Scientist: The target is 8-oxo-dGTP diphosphatase from Corynebacterium: MSNPIRVVGAVFHDGNRFLACRKKPGKPLEGHWEFPGGKIEPGESPEQALAREIREELNLTARVGNKLTTTTYEYDFATIELTTFYCTLISGELRLSDHDATKWVTPAEAMELTWAPADIPAVEKLTPNRKVGSSSLFFDKI

The starting design is a 64-residue minibinder: MKEKIVEYIKAHLRYYRKEGSPMPGLRVQIDMLNMRGEMPELKKFSDEEWQEIKTRAKAEVDAE

Predicted complex (target, then binder):
Amino acid sequence: MSNPIRVVGAVFHDGNRFLACRKKPGKPLEGHWEFPGGKIEPGESPEQALAREIREELNLTARVGNKLTTTTYEYDFATIELTTFYCTLISGELRLSDHDATKWVTPAEAMELTWAPADIPAVEKLTPNRKVGSSSLFFDKI
Amino acid sequence: MKEKIVEYIKAHLRYYRKEGSPMPGLRVQIDMLNMRGEMPELKKFSDEEWQEIKTRAKAEVDAE
Repeated sequence: MSNPIRVVGAVFHDGNRFLACRKKPGKPLEGHWEFPGGKIEPGESPEQALAREIREELNLTARVGNKLTTTTYEYDFATIELTTFYCTLISGELRLSDHDATKWVTPAEAMELTWAPADIPAVEKLTPNRKVGSSSLFFDKI
Repeated sequence: MKEKIVEYIKAHLRYYRKEGSPMPGLRVQIDMLNMRGEMPELKKFSDEEWQEIKTRAKAEVDAE
């Protein structure tokens, strides 16, 4: 395997929801949901790369905030190192270029989507394991 | 039809602002994108007209 590909992704978080984006047809992993973002280019910090990718993919200017996590996933031909950051919107008019759908998802709704494998560890960090999906109806209001 | 859509978008923007959203404009823009995709009759509006609806709705709520 070659050196890992360093990728950044944006977590737009609003209340108990975060933004998921679906890869459009003709892309690797088409139909899979991911955090919007892309490769870090030579000479960029991770935060600079993410701001650039948000402008390119979504037509938005965002403030890149604190890191959520850095995780690694090994595909057959490449290892992906994904660093995710919390983001907020500064300005811009949303226009999708790499994605054909977006959704604000709760943790429960996120579990119903098919995520890109490299993104799953970050999704799991945003959807803490409290047995909530299995039990809010089972434990609630006993 | 355009007036009803403006009022609908205004209601969404008010809701997100009342909820304390850090980015109510992005919430509304995603709502509009999804609504346009789900309702074929809304595709009769040009992209420019669709954007005008958003801009008008925001301006009207801001003036409240």

How does it sit?

Colleague: All structures and outcomes here are computed predictions, not measurements. The binder's second helix lays Leu26, Ile30 and Leu33 across a hydrophobic patch that includes target Phe12, Leu19, Leu94, Leu96 and Trp104. Binder Ser21 and Arg27 engage target Asp14 on one side, while Gln51 and Lys54, in the binder's fourth helix, reach target Glu93 on the other. This design is our running best to begin with.

Scientist: Should I expect Met23 to Tyr with Ile30 to Tyr to boost binding?

Colleague: No, expect a steep decline. Binder Met23 rests against target Phe12, Thr88 and Leu89, and binder Ile30 against target Leu19, Leu94, Thr102 and Trp104. Tyrosines may crowd these sites, but the mutant has no reliable pose, and neither substitution can be blamed alone.

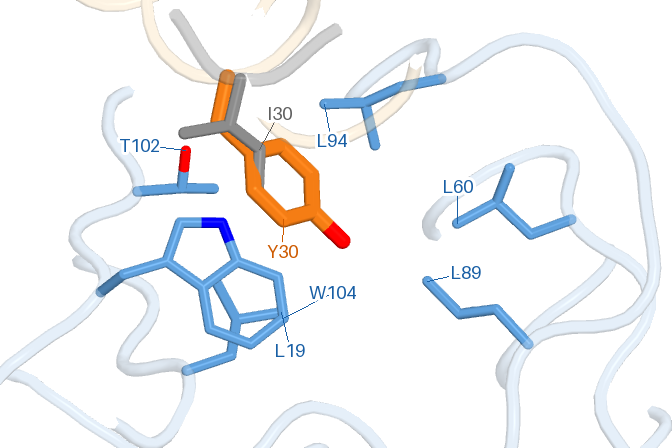
Ile30 to Tyr, with the old side chain gray, the new one orange, and target residues including Leu19, Leu94 and Trp104 blue. The close-ups each come from a single predicted structure, whose polar contacts are dashed; the text goes by what most predictions agree on, which may be fewer bonds.

Scientist: Relative to the running best, is the Met35 to Ala mutant a tighter or a looser binder?

Colleague: Much looser, by prediction. Met35, in the binder's second helix, makes no consistent contact with the target, so contacts don't explain this. It may support the binder's own fold.

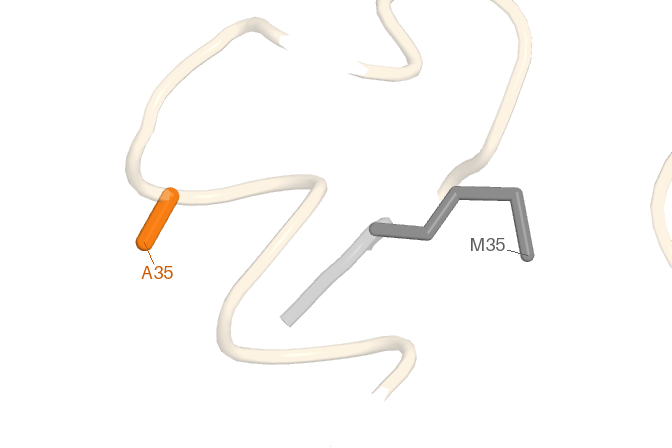
Met35 to Ala, laid onto the earlier pose, with no target residue close enough to draw.

Scientist: Is Leu26 to Phe with Leu33 to Val likely to be harmful to binding?

Colleague: Yes, likely harmful. Binder Leu26 touches target Phe12 and Trp104, and binder Leu33 touches target Leu96. Valine is shorter and less suited to a helix, which could matter, but the mutant's placement is uncertain and the two effects aren't separated.

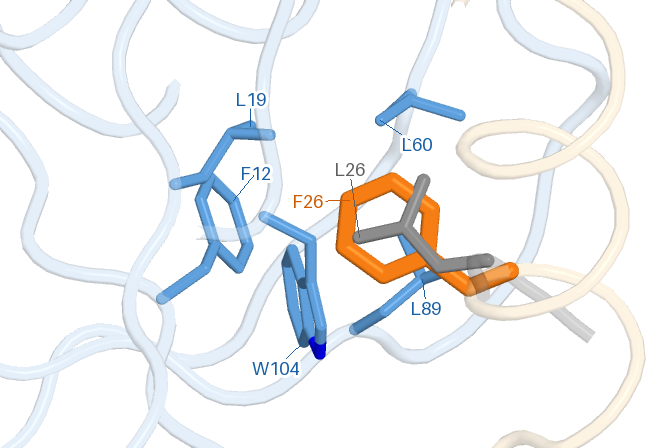
Leu26 to Phe among target Phe12, Leu19, Leu60, Leu89 and Trp104.

Scientist: Can you tell me whether Ser21 to Asn damages the interface?

Colleague: Yes, binding likely suffers badly. This binder loop serine hydrogen-bonds to target Asp14. Asparagine can donate such a bond too, but its longer side chain may not fit the spacing.

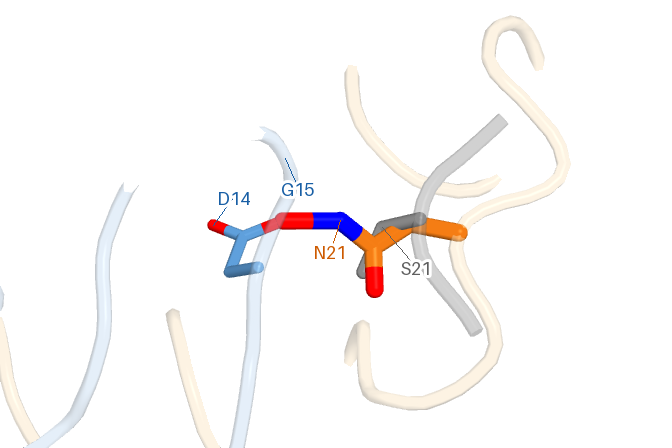
Ser21 to Asn beside target Asp14 and Gly15.

Scientist: Is complex formation favoured or disfavoured by Leu33 to Glu?

Colleague: Disfavoured, in the prediction. The binder's leucine offers target Leu96 a nonpolar surface. Glutamate brings a charge that is probably costly to shield from water there.

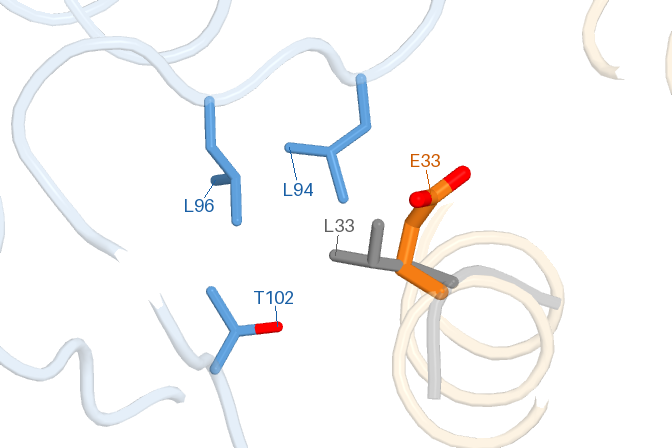
Leu33 to Glu near target Leu94, Leu96 and Thr102.

Scientist: What happens to binding in the Met23 to Thr mutant?

Colleague: It likely goes down. The long, flexible methionine stretches from the binder's loop to target Phe12, Thr88 and Leu89. A short, branched threonine probably cannot cover that surface.

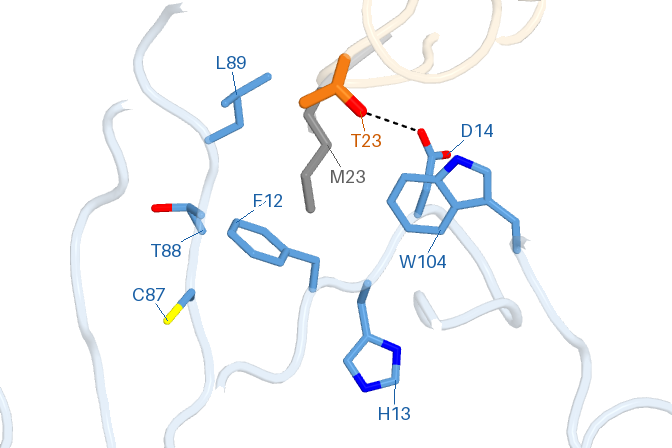
Met23 to Thr with target residues including Phe12, Thr88 and Leu89.

Scientist: Should I expect Ser21 to Thr to boost binding?

Colleague: No, expect a large decline. Threonine retains the hydroxyl that serine offers target Asp14, but adds a methyl group. Since asparagine also fares poorly, I infer that this loop position has little tolerance for extra bulk.

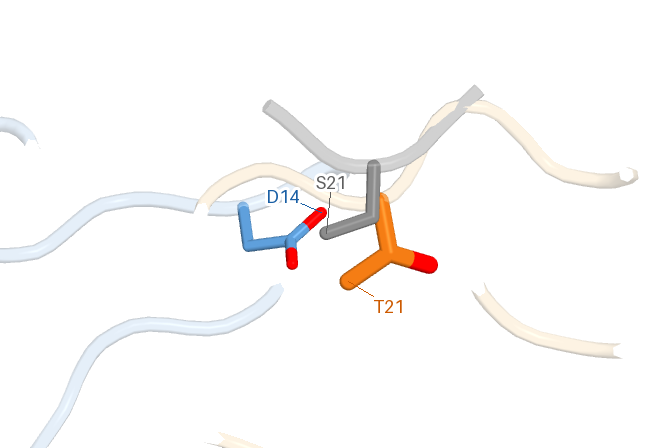
Ser21 to Thr, laid onto the earlier pose, beside target Asp14.

Scientist: Is the Leu26 to Tyr mutant tighter or looser than the running best?

Colleague: It is predicted to be far looser. The binder's leucine nestles against target Phe12 and Trp104. Tyrosine may push a hydroxyl into these greasy surroundings without a hydrogen-bond partner, though there is no dependable pose to confirm that.

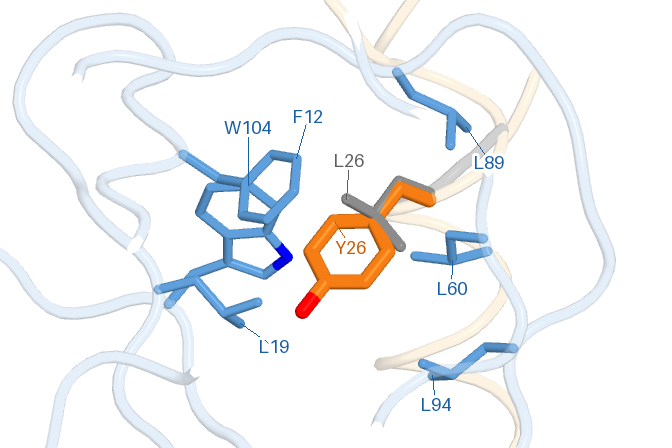
Leu26 to Tyr, laid onto the earlier pose, near target Phe12, Leu19, Leu60 and Trp104.

Scientist: Is Gln29 to Met likely to harm binding?

Colleague: Yes, likely very harmful. From the binder's second helix, glutamine hydrogen-bonds to the backbone of target Gly92 and Leu94 and leans on that leucine. Methionine is similar in size but lacks the amide, so losing those bonds is the probable cost.

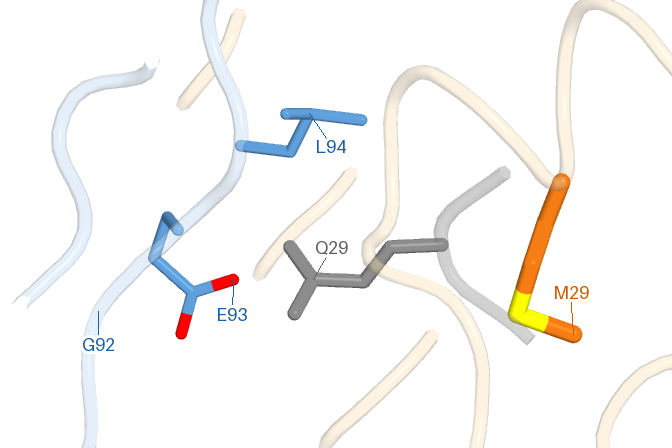
Gln29 to Met, laid onto the earlier pose, beside target Gly92, Glu93 and Leu94.

Scientist: Does Lys54 to Asn damage the interface?

Colleague: Yes, binding likely suffers. The binder's lysine forms a salt bridge with target Glu93. Asparagine is neutral and shorter, so it presumably gives up that attraction.

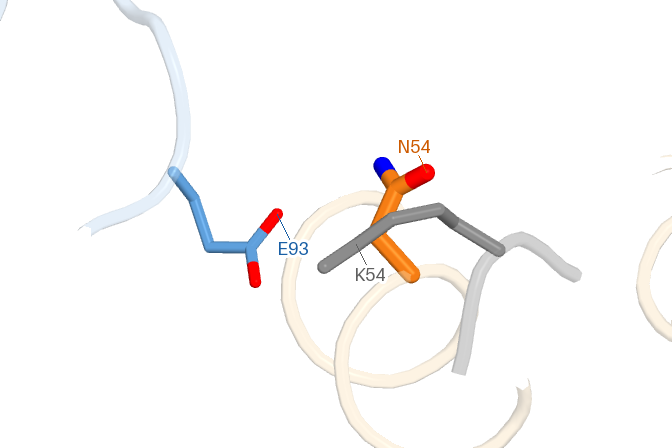
Lys54 to Asn near target Glu93.

Scientist: Is complex formation favoured or disfavoured by Ile30 to Leu?

Colleague: Strongly disfavoured, as modelled. The binder's isoleucine fits among target Leu19, Leu94, Thr102 and Trp104. Leucine has the same atoms with different branching, which suggests that shape matters here beyond hydrophobicity.

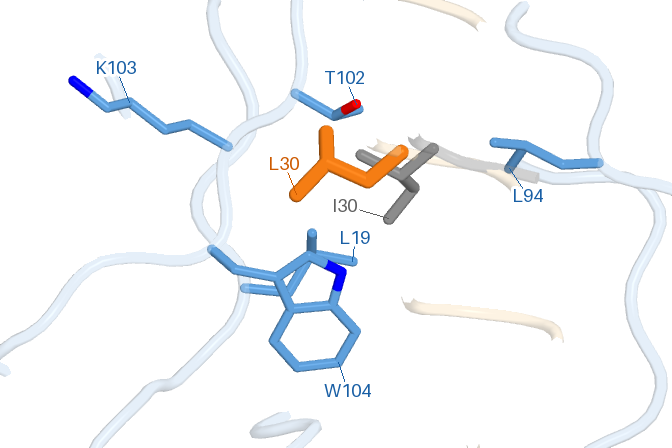
Ile30 to Leu, laid onto the earlier pose, among target Leu19, Leu94, Thr102 and Trp104.

Scientist: What happens to binding with Arg27 to Phe?

Colleague: It likely drops sharply. This second-helix arginine lies against target Trp104 and forms a salt bridge with target Asp14. Phenylalanine would remove a possible repulsion from target Arg17 nearby, but losing the bridge seems to outweigh any relief.

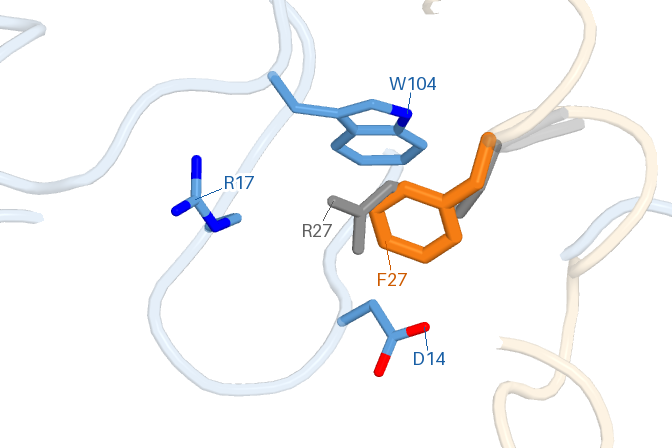
Arg27 to Phe with target Asp14, Arg17 and Trp104.

Scientist: Should I expect a boost from Pro22 to Arg with Leu26 to Phe?

Colleague: No, expect about the same binding, so the start remains the running best. Where binder Pro22 leans on target Asp14, arginine makes a backbone hydrogen bond to it. Binder Phe26 keeps target Phe12 and Trp104 and adds target Leu19, Leu60 and Leu89, while binder Arg27 loses its packing against target Asp14. Extra contacts need not bring a net gain.

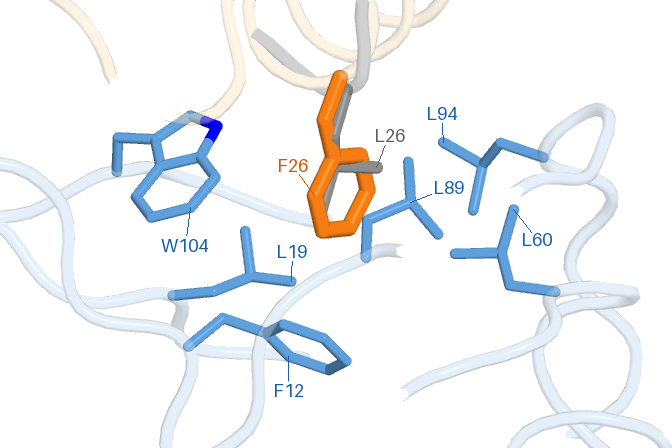
Leu26 to Phe among target Phe12, Leu19, Leu60, Leu89, Leu94 and Trp104.

Scientist: Is the Pro22 to Tyr mutant a tighter or a looser binder?

Colleague: Looser, according to the prediction. Proline touches target Asp14 and restrains the binder's loop. A bulky aromatic ring may sit awkwardly there, though the mutant's pose is too uncertain to say.

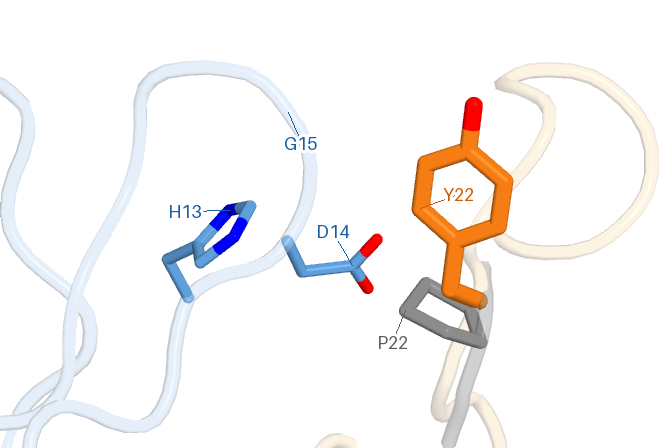
Pro22 to Tyr beside target His13, Asp14 and Gly15.

Scientist: Is Gly25 to Tyr likely to be harmful?

Colleague: No, likely beneficial, and this mutant becomes the running best. The glycine, in the binder's second helix, has no lasting target contact, whereas tyrosine lies against target Glu93 and hydrogen-bonds to it. Replacing glycine may also steady the helix. Meanwhile, target Leu89 trades contact with binder Met23 for binder Leu26.

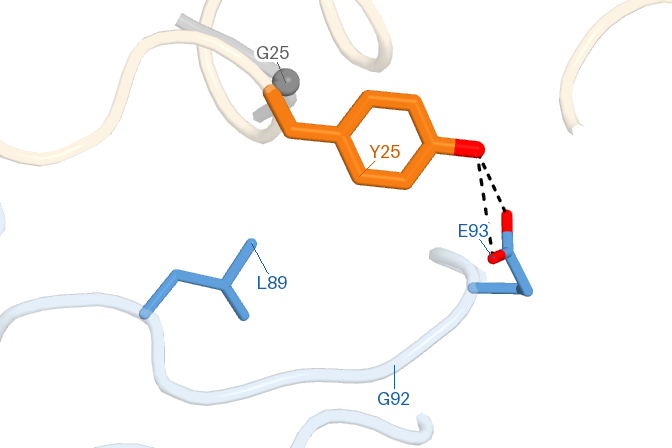
Gly25 to Tyr with target Leu89, Gly92 and Glu93.

Scientist: With Tyr25 carried forward, can you tell me whether Gly37 to Gln damages the interface?

Colleague: No, it likely benefits binding, and it joins the running best. This glycine, farther along the same helix, has no regular partner on the target. Glutamine reaches the backbone of target Asp100 with a hydrogen bond, plausibly securing that end of the helix.

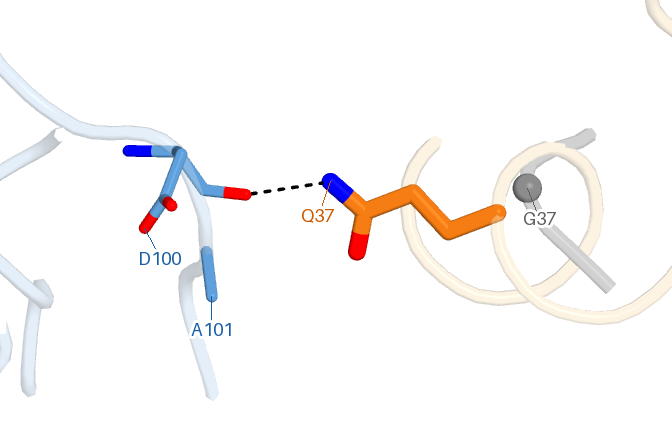
Gly37 to Gln near target Asp100 and Ala101.

Scientist: Is complex formation favoured or disfavoured by Pro22 to Val?

Colleague: Neither; predicted formation is essentially unaffected, so proline stays. Valine still touches target Asp14 and adds a backbone hydrogen bond to it, and binder Met23 regains target Leu89. Perhaps the loss of proline's rigidity offsets these gains.

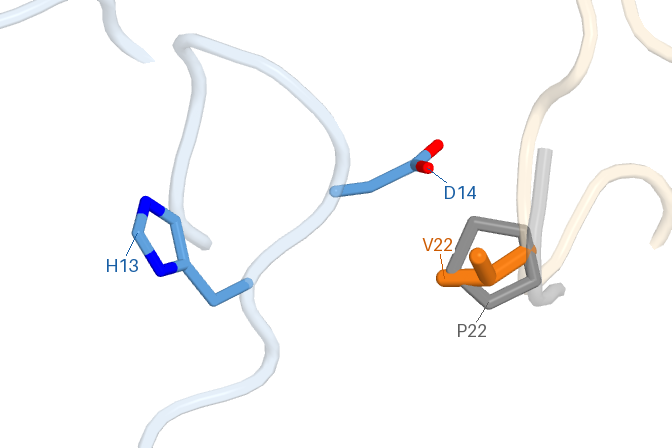
Pro22 to Val beside target His13 and Asp14.

Scientist: What happens to binding with Ile30 to Leu and Lys54 to Arg together?

Colleague: It likely falls a long way, and neither is kept. Binder Leu30 touches the same target residues as isoleucine, binder Arg54 preserves the salt bridge to target Glu93, and binder Met23 regains target Leu89, so the contacts don't explain the fall. I suspect the leucine, given its poor showing alone, but the arginine is never tested separately.

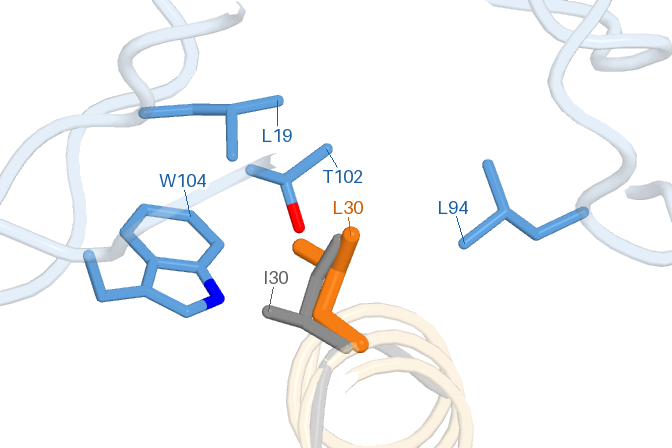
Ile30 to Leu among target Leu19, Leu94, Thr102 and Trp104.

Scientist: Should I expect Pro22 to Ser with Thr55 to Arg to boost binding?

Colleague: Yes, a boost is likely, and both are kept. Where proline simply rests on target Asp14, serine hydrogen-bonds to it through both backbone and side chain. In the binder's fourth helix, Thr55 only grazes target Glu93, but arginine lies against it and forms a salt bridge, while binder Lys54 loses its own. Binder Tyr25 and Leu33 gain contact with target Leu89 and Leu94 respectively, and binder Gln51 bonds to the backbone of target Glu93. Either substitution, or both, could account for the gain.

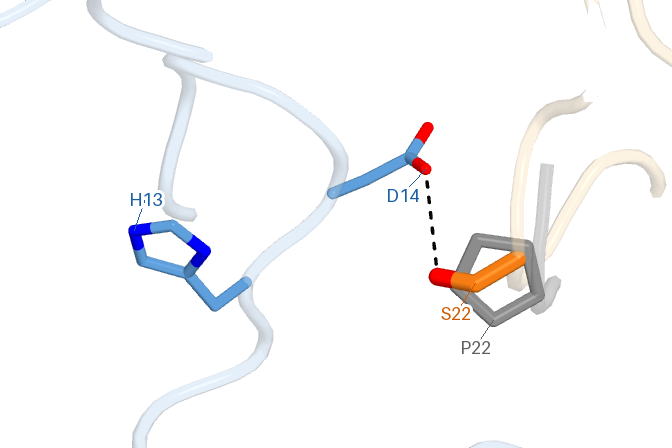
Pro22 to Ser beside target His13 and Asp14.

Scientist: Which design is best overall?

Colleague: The one combining Pro22 to Ser, Gly25 to Tyr, Gly37 to Gln and Thr55 to Arg. Its interface is confidently modelled, and it is predicted to bind far better than the start. Its sequence is: MKEKIVEYIKAHLRYYRKEGSSMPYLRVQIDMLNMRQEMPELKKFSDEEWQEIKRRAKAEVDAE

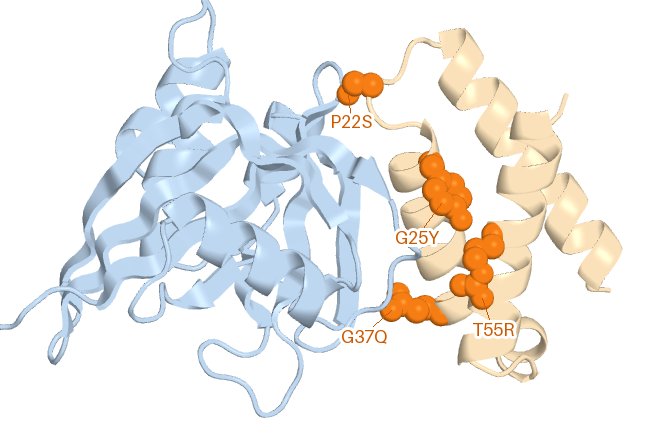
The final complex, with the target pale blue, the binder pale orange, and side chains that differ from the start as orange spheres.

Scientist: So what does this target want from a binder?

Colleague: The predictions favour a closely fitted hydrophobic centre. That means binder Met23 for reach toward target Phe12 and Leu89, binder Leu26 and Ile30 against target Trp104, and binder Leu33 over target Leu94 and Leu96. Phenylalanine at binder position 26 appears tolerable, at least alongside Arg22.

Around that centre they favour well-placed polar groups. Binder Ser21, Ser22 and Arg27 offer target Asp14 small hydroxyl side chains and a positive charge, while binder Tyr25 and Arg55 offer target Glu93 a hydrogen bond and a salt bridge. The amides of binder Gln29, Asn34, Gln37 and Gln51, along with Lys54, hydrogen-bond to the target's backbone.

On the binder, the predictions argue against enlarging Ser21, shortening Met23, putting tyrosine at 22 or 26, placing an acid at 33, or removing the amide at 29 or the charge at 27 or 54. They also favour keeping Met35, despite its lack of steady target contact, and Ile30, where even leucine is expected to cost a great deal of affinity.